Student: The target is a bacterial transcriptional regulator of the XRE family, possibly just one domain, and its site spans helices and adjoining loops. The binder is an antibody Fv.

Target: MIKNKLSEIMGKRRMNMAEVAREANLTHVTVFRIYHEKTKTIELETLNKLCNALNCRVQDIFEHIPDKD

Starting design: VH: QVQLQESGPGLVKPSETLSLTCTVSGGSISSYTWSWIRQPPGKGLEWIGYIDDFGRTNYNPSLKSRVTISVDTSKKQFSLKLSSVTAADTAVYYCARFVVNEDLIGLDIWGQGTMVTVSS VL: QSALTQPASVSGSPGQSITISCTGTSSDIGAIGIFSWYQQHPGKAPKFMIYDDSKRASGVSNRFSGSKSGNTASLTISGLQAEDEADYYCSSPISDTTVAFGGGTKLTVL

Structure prediction before any mutation:
Amino acid sequence: MIKNKLSEIMGKRRMNMAEVAREANLTHVTVFRIYHEKTKTIELETLNKLCNALNCRVQDIFEHIPDKD
Amino acid sequence: QVQLQESGPGLVKPSETLSLTCTVSGGSISSYTWSWIRQPPGKGLEWIGYIDDFGRTNYNPSLKSRVTISVDTSKKQFSLKLSSVTAADTAVYYCARFVVNEDLIGLDIWGQGTMVTVSS
Amino acid sequence: QSALTQPASVSGSPGQSITISCTGTSSDIGAIGIFSWYQQHPGKAPKFMIYDDSKRASGVSNRFSGSKSGNTASLTISGLQAEDEADYYCSSPISDTTVAFGGGTKLTVL
């Protein structure tokens, strides 16, 4: 499974959605949908923009948790 | 008490550009996005697009080639230009505040609307 | 073809409960949709009623409730009153670039 940690890294950076949208040059709706887990896909460039804006790595936003026990 | 008011010509000739302004009073423009919505007579609501307080836009794909939305933060105004109009663009045009944050997404405050007729 | 489908009309008697449905034409709207509802009286601007599928906007009567199940959002009005006679629109973002409205439902109070 992929765990969405966007809210956690935003909290660590003390950034709200409007600030993230501005810094990442993303629409407010795009950030909203990722934050609320209302998207099935994410473009690699969107992911790049989020990492640059939050000064973080991909795994700080999306963590892979293996499906096995 | 935030209020929105549309202004602009009520009559536009075919092939010309429809131009409207929305004035925001009683509140801040920052941290919100601002939408235009239209409603042809007797028909439903159609979202046109939105703009943030930094001028970044997002448009309805069906209208994108003809639409420009802009913002003047010093005047607390945002505007709509719709080019190459036809009779199909006759509608009531609304401006609205589009809230998108950690808690909600929605058009929480609307202007009263202004009728624009496209006619020779 | 709208991405969100509503019945054209519904009716009810004073004091009854009615439900207005809003169904996504795409099968994934149940996972990605976040619904709001708007009330519009004739000649007036829409009024923000429900957001986040089920939360009431400030000043909205608790007679109005929203829910979502699968691909369908619902607005329920209990204790129906004459002033509830209006058009009702659902809305949701349906992609990163598109916000959709349903076609609208005319509520008649008989």
């Amino acid at each position: 499974m992929i765990k969405n940690k966007l809210s956690e890294i935003m909290g660590k950076r003390r950034m709200n959605m409007a600030e993230v949208a501005r810094e990442a040059n993303l629409t407010h709706v795009t950030v909203f949908r990722i934050y609320h887990e209302k998207t099935k896909t994410i473009e690699l460039e969107t992911l790049n923009k989020l990492c640059n804006a939050l000064n973080c790595r991909v795994q700080d936003i999306f963590e892979h948790i293996p499906d096995k026990d | 008490q935030v209020q929105l008011q549309e202004s602009g010509p009520g009559l536009v000739k075919p092939s010309e550009t429809l131009s409207l302004t929305c004035t925001v009073s009683g509140g801040s423009i920052s941290s919100y996005t601002w939408s235009w919505i239209r409603q042809p007579p007797g028909k439903g609501l159609e979202w046109i697009g939105y703009i943030d307080d930094f001028g970044r836009t997002n448009y309805n794909p069906s209208l994108k080639s003809r639409v420009t939305i802009s913002v003047d933060t010093s005047k607390k105004q945002f505007s709509l230009k719709l080019s190459s109009v036809t009779a199909a663009d006759t509608a009531v045009y609304y401006c609205a505040r589009f809230v998108v944050n950690e808690d909600l997404i929605g058009l929480d405050i609307w202007g009263q609307g202004t009728m624009v007729t496209v006619s020779s | 073809q709208s991405a969100l489908t509503q019945p054209a009309s519904v009716s009810g008697s004073p004091g009854q409960s009615i439900t207005i449905s809003c169904t996504g034409t795409s099968s994934d709207i149940g996972a990605i949709g976040i619904f709001s509802w708007y009330q519009q009286h004739p000649g007036k601007a829409p009024k923000f009623m429900i957001y986040d599928d089920s939360k009431r906007a400030s000043g909205v009567s608790n007679r109005f409730s929203g829910s979502k199940s699968g691909n369908t959002a619902s607005l329920t009005i209990s204790g129906l009153q004459a002033e509830d006679e209006a058009d009702y629109y659902c809305s949701s973002p349906i992609s990163d670039t598109t916000v959709a409205f349903g076609g609208g439902t005319k509520l008649t109070v008989l």

Tutor: All structures here are computed, and each outcome comes from comparing modelled interfaces, not from measurement. H: and L: mark the antibody's heavy and light chains, and target residues have no prefix. Numbering is sequential along each chain. Each trial modifies the baseline, the best design so far.

Student: What does H:Asn58Arg + H:Glu102Asp do?

Tutor: Predicted binding is reduced. H:58 touches Thr27 either way. In CDR-H3, H:Glu102 lies against Asn16, Met17 and Tyr35 and hydrogen-bonds to the Met17 backbone. Aspartate loses that bond, Asn16 and Tyr35, probably because it is one carbon shorter.

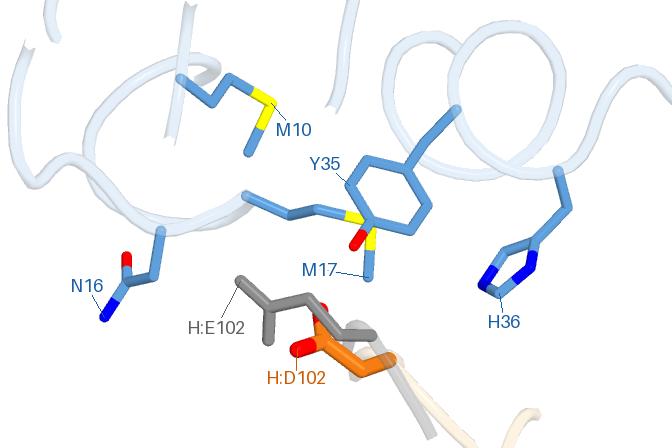
H:Glu102Asp near Asn16, Met17 and Tyr35, with the old side chain gray, the new orange and target residues blue. Only one of the repeated predictions is pictured each time, with dashes for its possible hydrogen bonds; some don't hold up in repeat predictions, and the text doesn't count them.

Student: And H:Phe54Arg + H:Glu102Pro?

Tutor: It comes out behind in the prediction, with no reliable pose. Arginine would put like charge beside Arg22, where the CDR-H2 phenylalanine rests, and proline removes glutamate's carboxylate. Either could hurt.

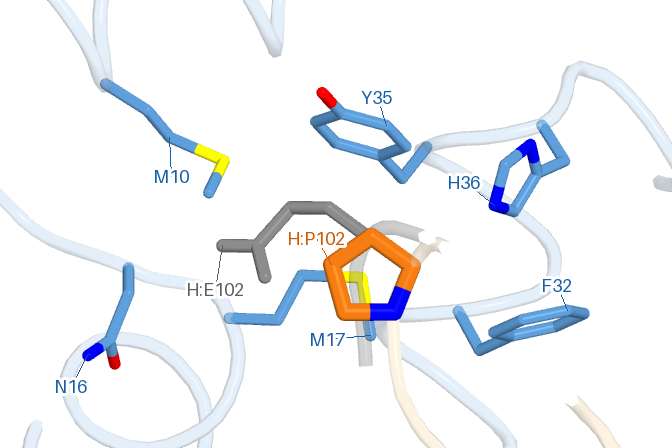
H:Glu102Pro near Asn16, Met17 and Tyr35.

Student: How about H:Val100Ile + L:Ile32Thr?

Tutor: This pair reduces predicted binding. H:100 still meets His28 and Phe32, and L:32 still meets Lys38. Elsewhere H:Phe98 loses Val29, but the contacts offer no clear explanation.

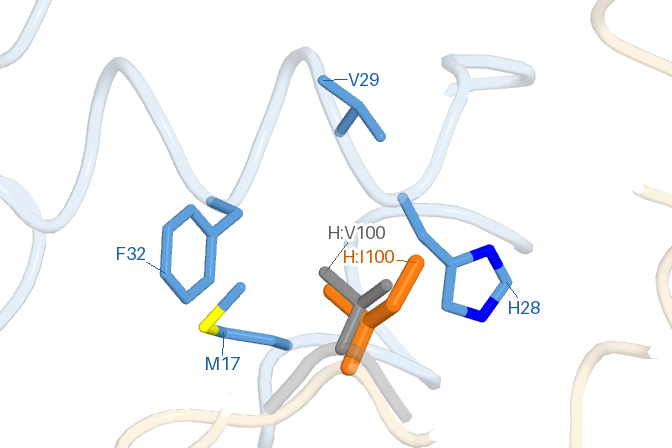
H:Val100Ile beside His28 and Phe32.

Student: What happens with H:Glu102Ser + H:Leu104Ile + H:Ile105Met?

Tutor: The prediction puts it behind. Serine keeps Tyr35 and the main-chain bond to His36 but gives up Asn16 and Met17. H:104 remains peripheral, while methionine adds Val29 to its Phe32 contact. That gain and a new L:Asp53 salt bridge to Lys38 apparently cannot compensate.

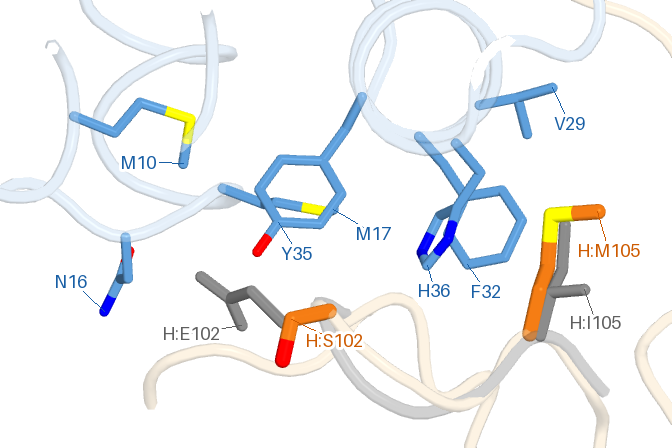
H:Glu102Ser + H:Ile105Met with Met17, Val29, Phe32 and Tyr35.

Student: And H:Glu102Trp + H:Ile105Val?

Tutor: Predicted binding is greatly reduced, and the antibody's placement is uncertain. Bulky tryptophan cannot accept glutamate's hydrogen bond from Met17, and valine offers Phe32 less surface, so both are plausible causes.

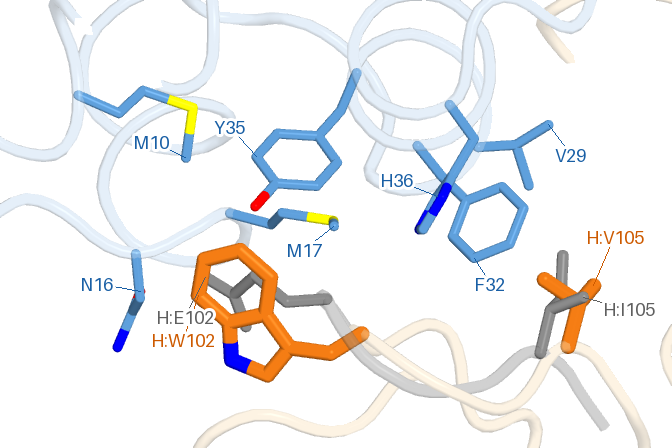
H:Glu102Trp + H:Ile105Val with Met17, Phe32 and Tyr35.

Student: What about H:Phe54Tyr + H:Val100Tyr?

Tutor: It falls behind in the prediction, without a dependable structure. H:54, by Arg22, gains only a hydroxyl, whereas a ring at H:100 might crowd His28 and Phe32, where valine fits.

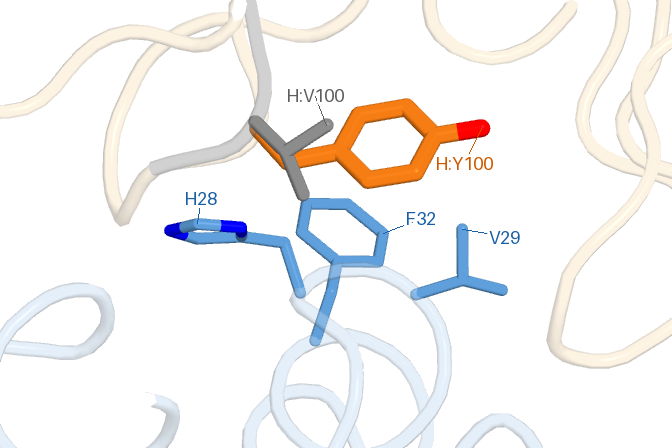
H:Val100Tyr near His28, Val29 and Phe32.

Student: How does H:Asn101Val + L:Pro93Leu fare?

Tutor: Predicted binding is reduced. The asparagine only grazes Met17, Phe32 and His36, while the CDR-L3 proline sits against Val29. Both substitutions could alter loop shape, though the new pose is too uncertain to tell.

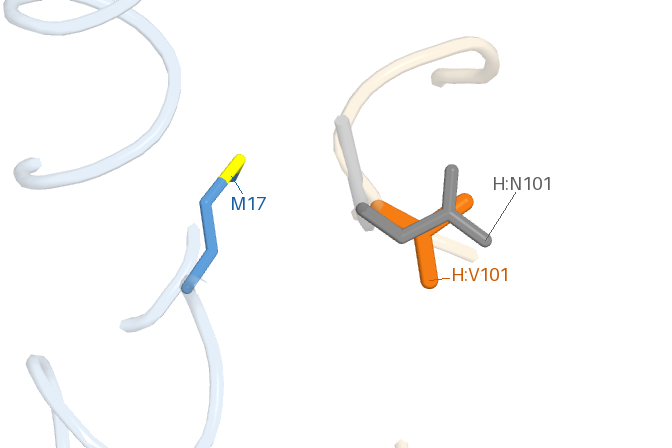
H:Asn101Val near Met17.

Student: And H:Arg56Leu + H:Glu102Pro?

Tutor: That comes out far behind in the prediction, with no settled pose. H:Arg56 hydrogen-bonds to the backbone of Ala21 and Leu26, which leucine's side chain cannot do. With glutamate also gone, two backbone anchors are presumably lost.

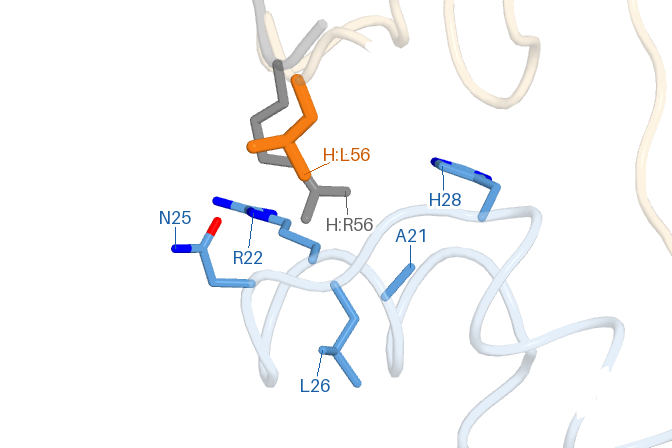
H:Arg56Leu laid onto the baseline pose, near Ala21 and Leu26.

Student: What of H:Arg56Thr + L:Asp96Tyr?

Tutor: Predicted binding is reduced, and the new contacts are uncertain. Threonine is probably too short for arginine's backbone bonds, and tyrosine cannot reproduce the salt bridge from L:Asp96 to Arg33.

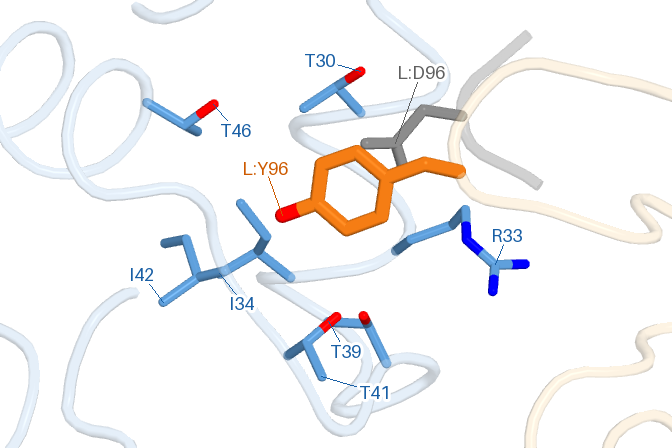
L:Asp96Tyr near Thr30 and Arg33.

Student: And H:Phe98Tyr + H:Val99Ser?

Tutor: Predicted binding is improved, and both substitutions enter the baseline. Either ring at H:98 contacts Val29, and neither residue at H:99 steadily touches the target. L:Asp96 gains a hydrogen bond to Thr30, so the benefit may be indirect, through loop positioning.

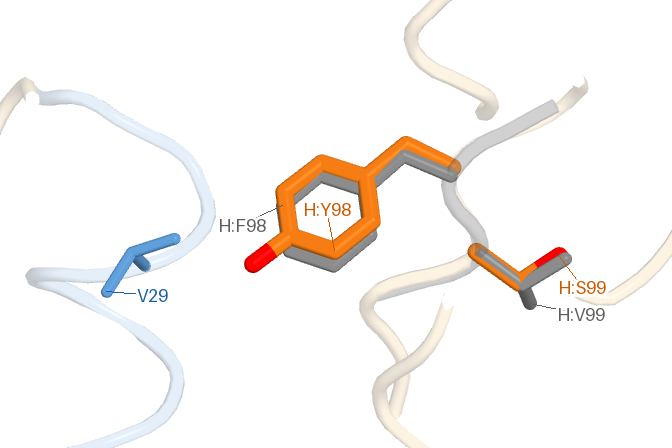
H:Phe98Tyr + H:Val99Ser with Val29.

Student: What does H:Ser31Gly + H:Phe54Leu + H:Arg56Ser do?

Tutor: It sharply reduces predicted binding and leaves no trustworthy pose. H:Ser31 only brushes Asn16 and Ala18, but H:Phe54 rests on Arg22, and H:Arg56 bonds to Ala21, Asn25 and Leu26 in this baseline. Losing arginine's long polar reach is a likely contributor.

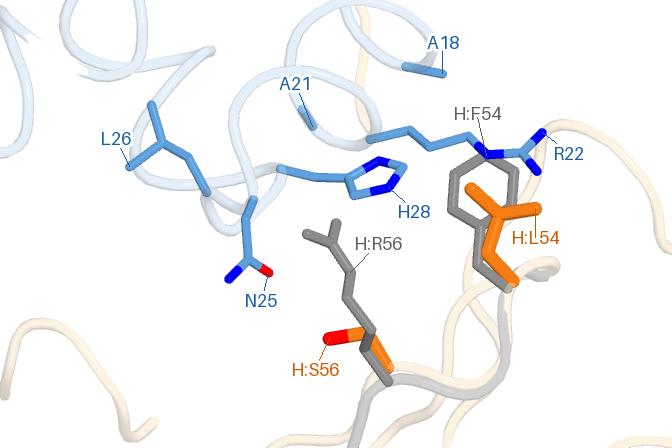
H:Phe54Leu + H:Arg56Ser laid onto the baseline pose, near Arg22, Asn25 and Leu26.

Student: How about H:Ser31Asp + L:Asp96Asn?

Tutor: It comes out behind in the prediction. H:Asp31 gains packing against Ala18, but L:Asn96 loses the Thr30 hydrogen bond and trades the Arg33 salt bridge for a hydrogen bond. Those losses may outweigh the gain here.

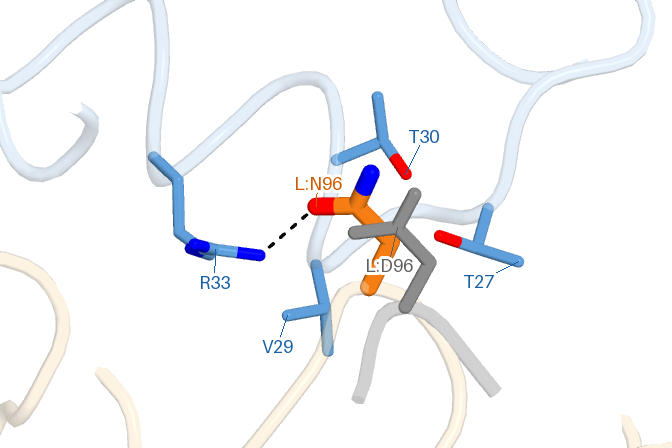
L:Asp96Asn with Thr27, Thr30 and Arg33.

Student: And H:Asp52Tyr + H:Phe54Glu + L:Ile34Asp?

Tutor: Predicted binding is much reduced, with no credible placement. Tyrosine may crowd His28, which H:Asp52 just skims. Carboxylates also replace nonpolar groups against Arg22 and Phe32, and burying a charge against Phe32 could be costly.

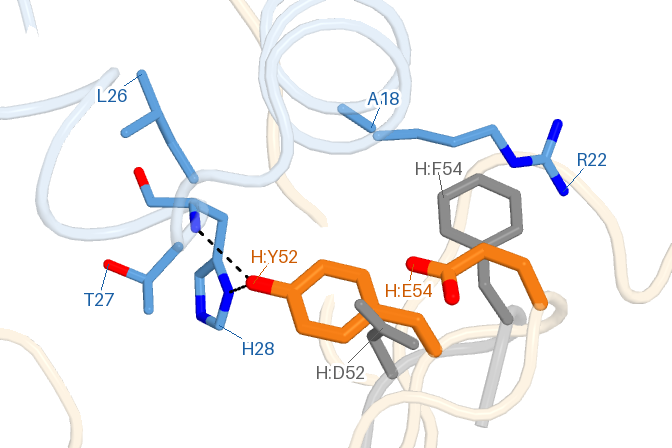
H:Asp52Tyr + H:Phe54Glu near Arg22 and His28.

Student: What happens with H:Thr33Pro + H:Asp52Ala?

Tutor: The prediction puts it far behind and yields no firm pose. Both original residues face His28, threonine more closely. Proline might distort CDR-H1, while alanine removes a polar neighbour of the histidine.

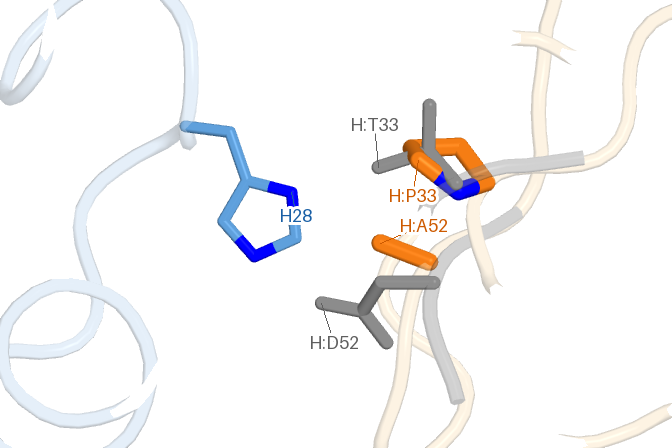
H:Thr33Pro + H:Asp52Ala beside His28.

Student: And H:Thr33Asp + H:Phe54Ser?

Tutor: Predicted binding is essentially unchanged, so the baseline stays. H:Asp33 adds a hydrogen bond to His28, while serine largely lets go of Arg22. H:Asp53 gains a salt bridge to Arg22, and H:Asn101 loses a main-chain bond to His36. Gains and losses may cancel.

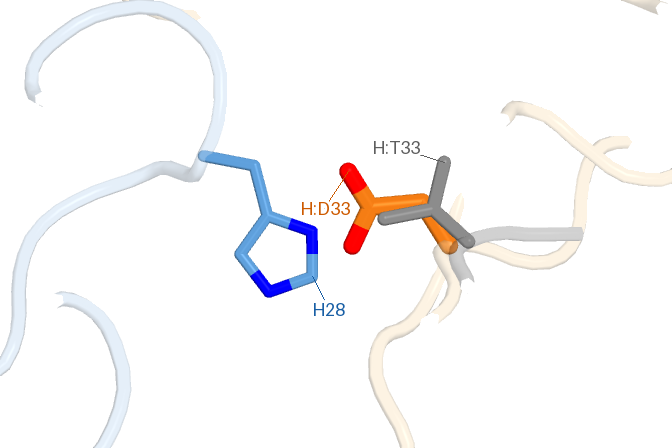
H:Thr33Asp beside His28.

Student: What about H:Ser31Asp + H:Thr33Glu + L:Asp96Asn?

Tutor: It comes out ahead in the prediction, and all three join the baseline. The other two fall behind without H:Thr33Glu, so glutamate makes the difference in this combination. Like threonine it lies against His28, perhaps fitting better through its length. H:Asp31 now also hydrogen-bonds to Asn16, and L:Asn96 touches Thr30 while bonding to Arg33.

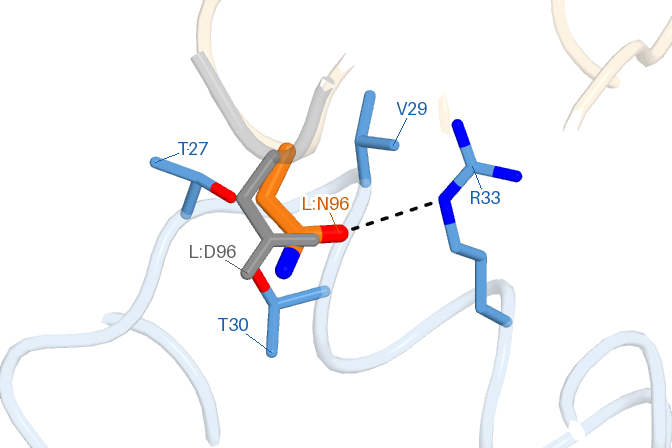
L:Asp96Asn with Thr27, Thr30 and Arg33.

Student: How does H:Glu33Leu + L:Gly33Phe fare?

Tutor: Predicted binding is improved, and both are carried forward. Leucine keeps the His28 contact, suggesting that packing there needs no charge. L:Phe33, like glycine, makes no lasting contact, but its CDR-L1 neighbours gain some: L:Ile32 with Lys38 and Thr39, and L:Ile34 with Lys38. The loop may shift favorably, although the L:Asp52 salt bridge to Lys38, the L:Ser95 bond to Arg33 and the H:Tyr98 contact with Val29 disappear. Neither substitution can be credited alone.

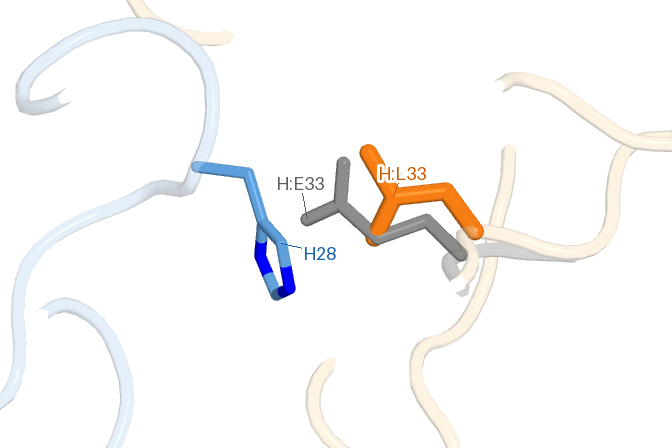
H:Glu33Leu beside His28.

Student: And H:Leu33Glu + H:Glu102Asp?

Tutor: This reduces predicted binding. H:Glu33 adds a bond to the His28 backbone, and light-chain salt bridges to Lys38 appear, but H:Asp102 loses Asn16, Met17 and Tyr35, keeping only its main-chain bond to His36. H:Asp31 and H:Asn101 also lose hydrogen bonds. Shorter reach at H:102 is again a suspect.

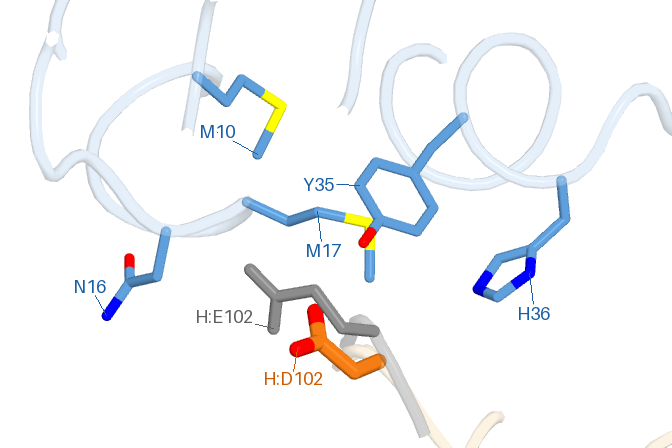
H:Glu102Asp near Asn16, Met17, Tyr35 and His36.

Student: Which design is best overall?

Tutor: The one carrying H:Ser31Asp + H:Thr33Leu + H:Phe98Tyr + H:Val99Ser + L:Gly33Phe + L:Asp96Asn. It comes out far ahead of the start in the prediction, with moderate confidence in its interface.

Its sequence: VH: QVQLQESGPGLVKPSETLSLTCTVSGGSISDYLWSWIRQPPGKGLEWIGYIDDFGRTNYNPSLKSRVTISVDTSKKQFSLKLSSVTAADTAVYYCARYSVNEDLIGLDIWGQGTMVTVSS VL: QSALTQPASVSGSPGQSITISCTGTSSDIGAIFIFSWYQQHPGKAPKFMIYDDSKRASGVSNRFSGSKSGNTASLTISGLQAEDEADYYCSSPISNTTVAFGGGTKLTVL

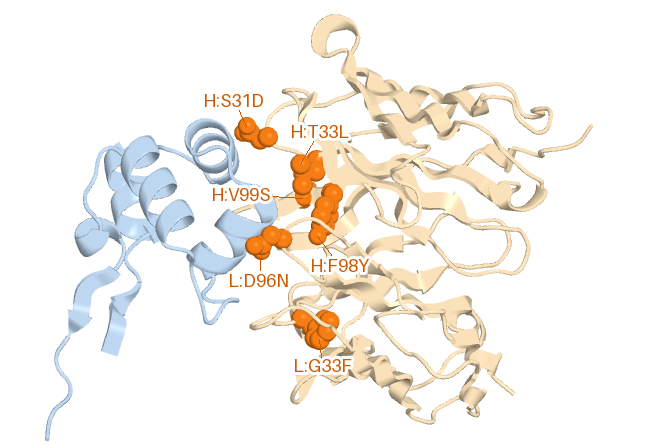
The whole final complex, target pale blue and binder pale orange, with side chains that differ from the start as orange spheres.

Student: So what does this target want from a binder?

Tutor: The predictions favor long polar side chains that reach its backbone: glutamate at H:102 for Met17 and arginine at H:56 for Leu26. Every trial replacing either falls behind, though always with other substitutions present.

They also favor packing around His28, Val29 and Phe32, supplied by H:Leu33, H:Val100, H:Ile105, L:Ile34 and L:Pro93, with the CDR-L1 isoleucines against Lys38. Around that patch, H:Asp31 and L:Asn96 provide hydrogen bonds to Asn16 and Thr30. H:Phe54 covers Arg22 but appears replaceable in at least one combination.

They argue against shortening the two anchors and, more tentatively, against large rings at H:52, H:100 or H:102, proline at H:33 or H:102, and an acid at L:34. Extra salt bridges to Lys38 do not appear to make up for a lost backbone anchor.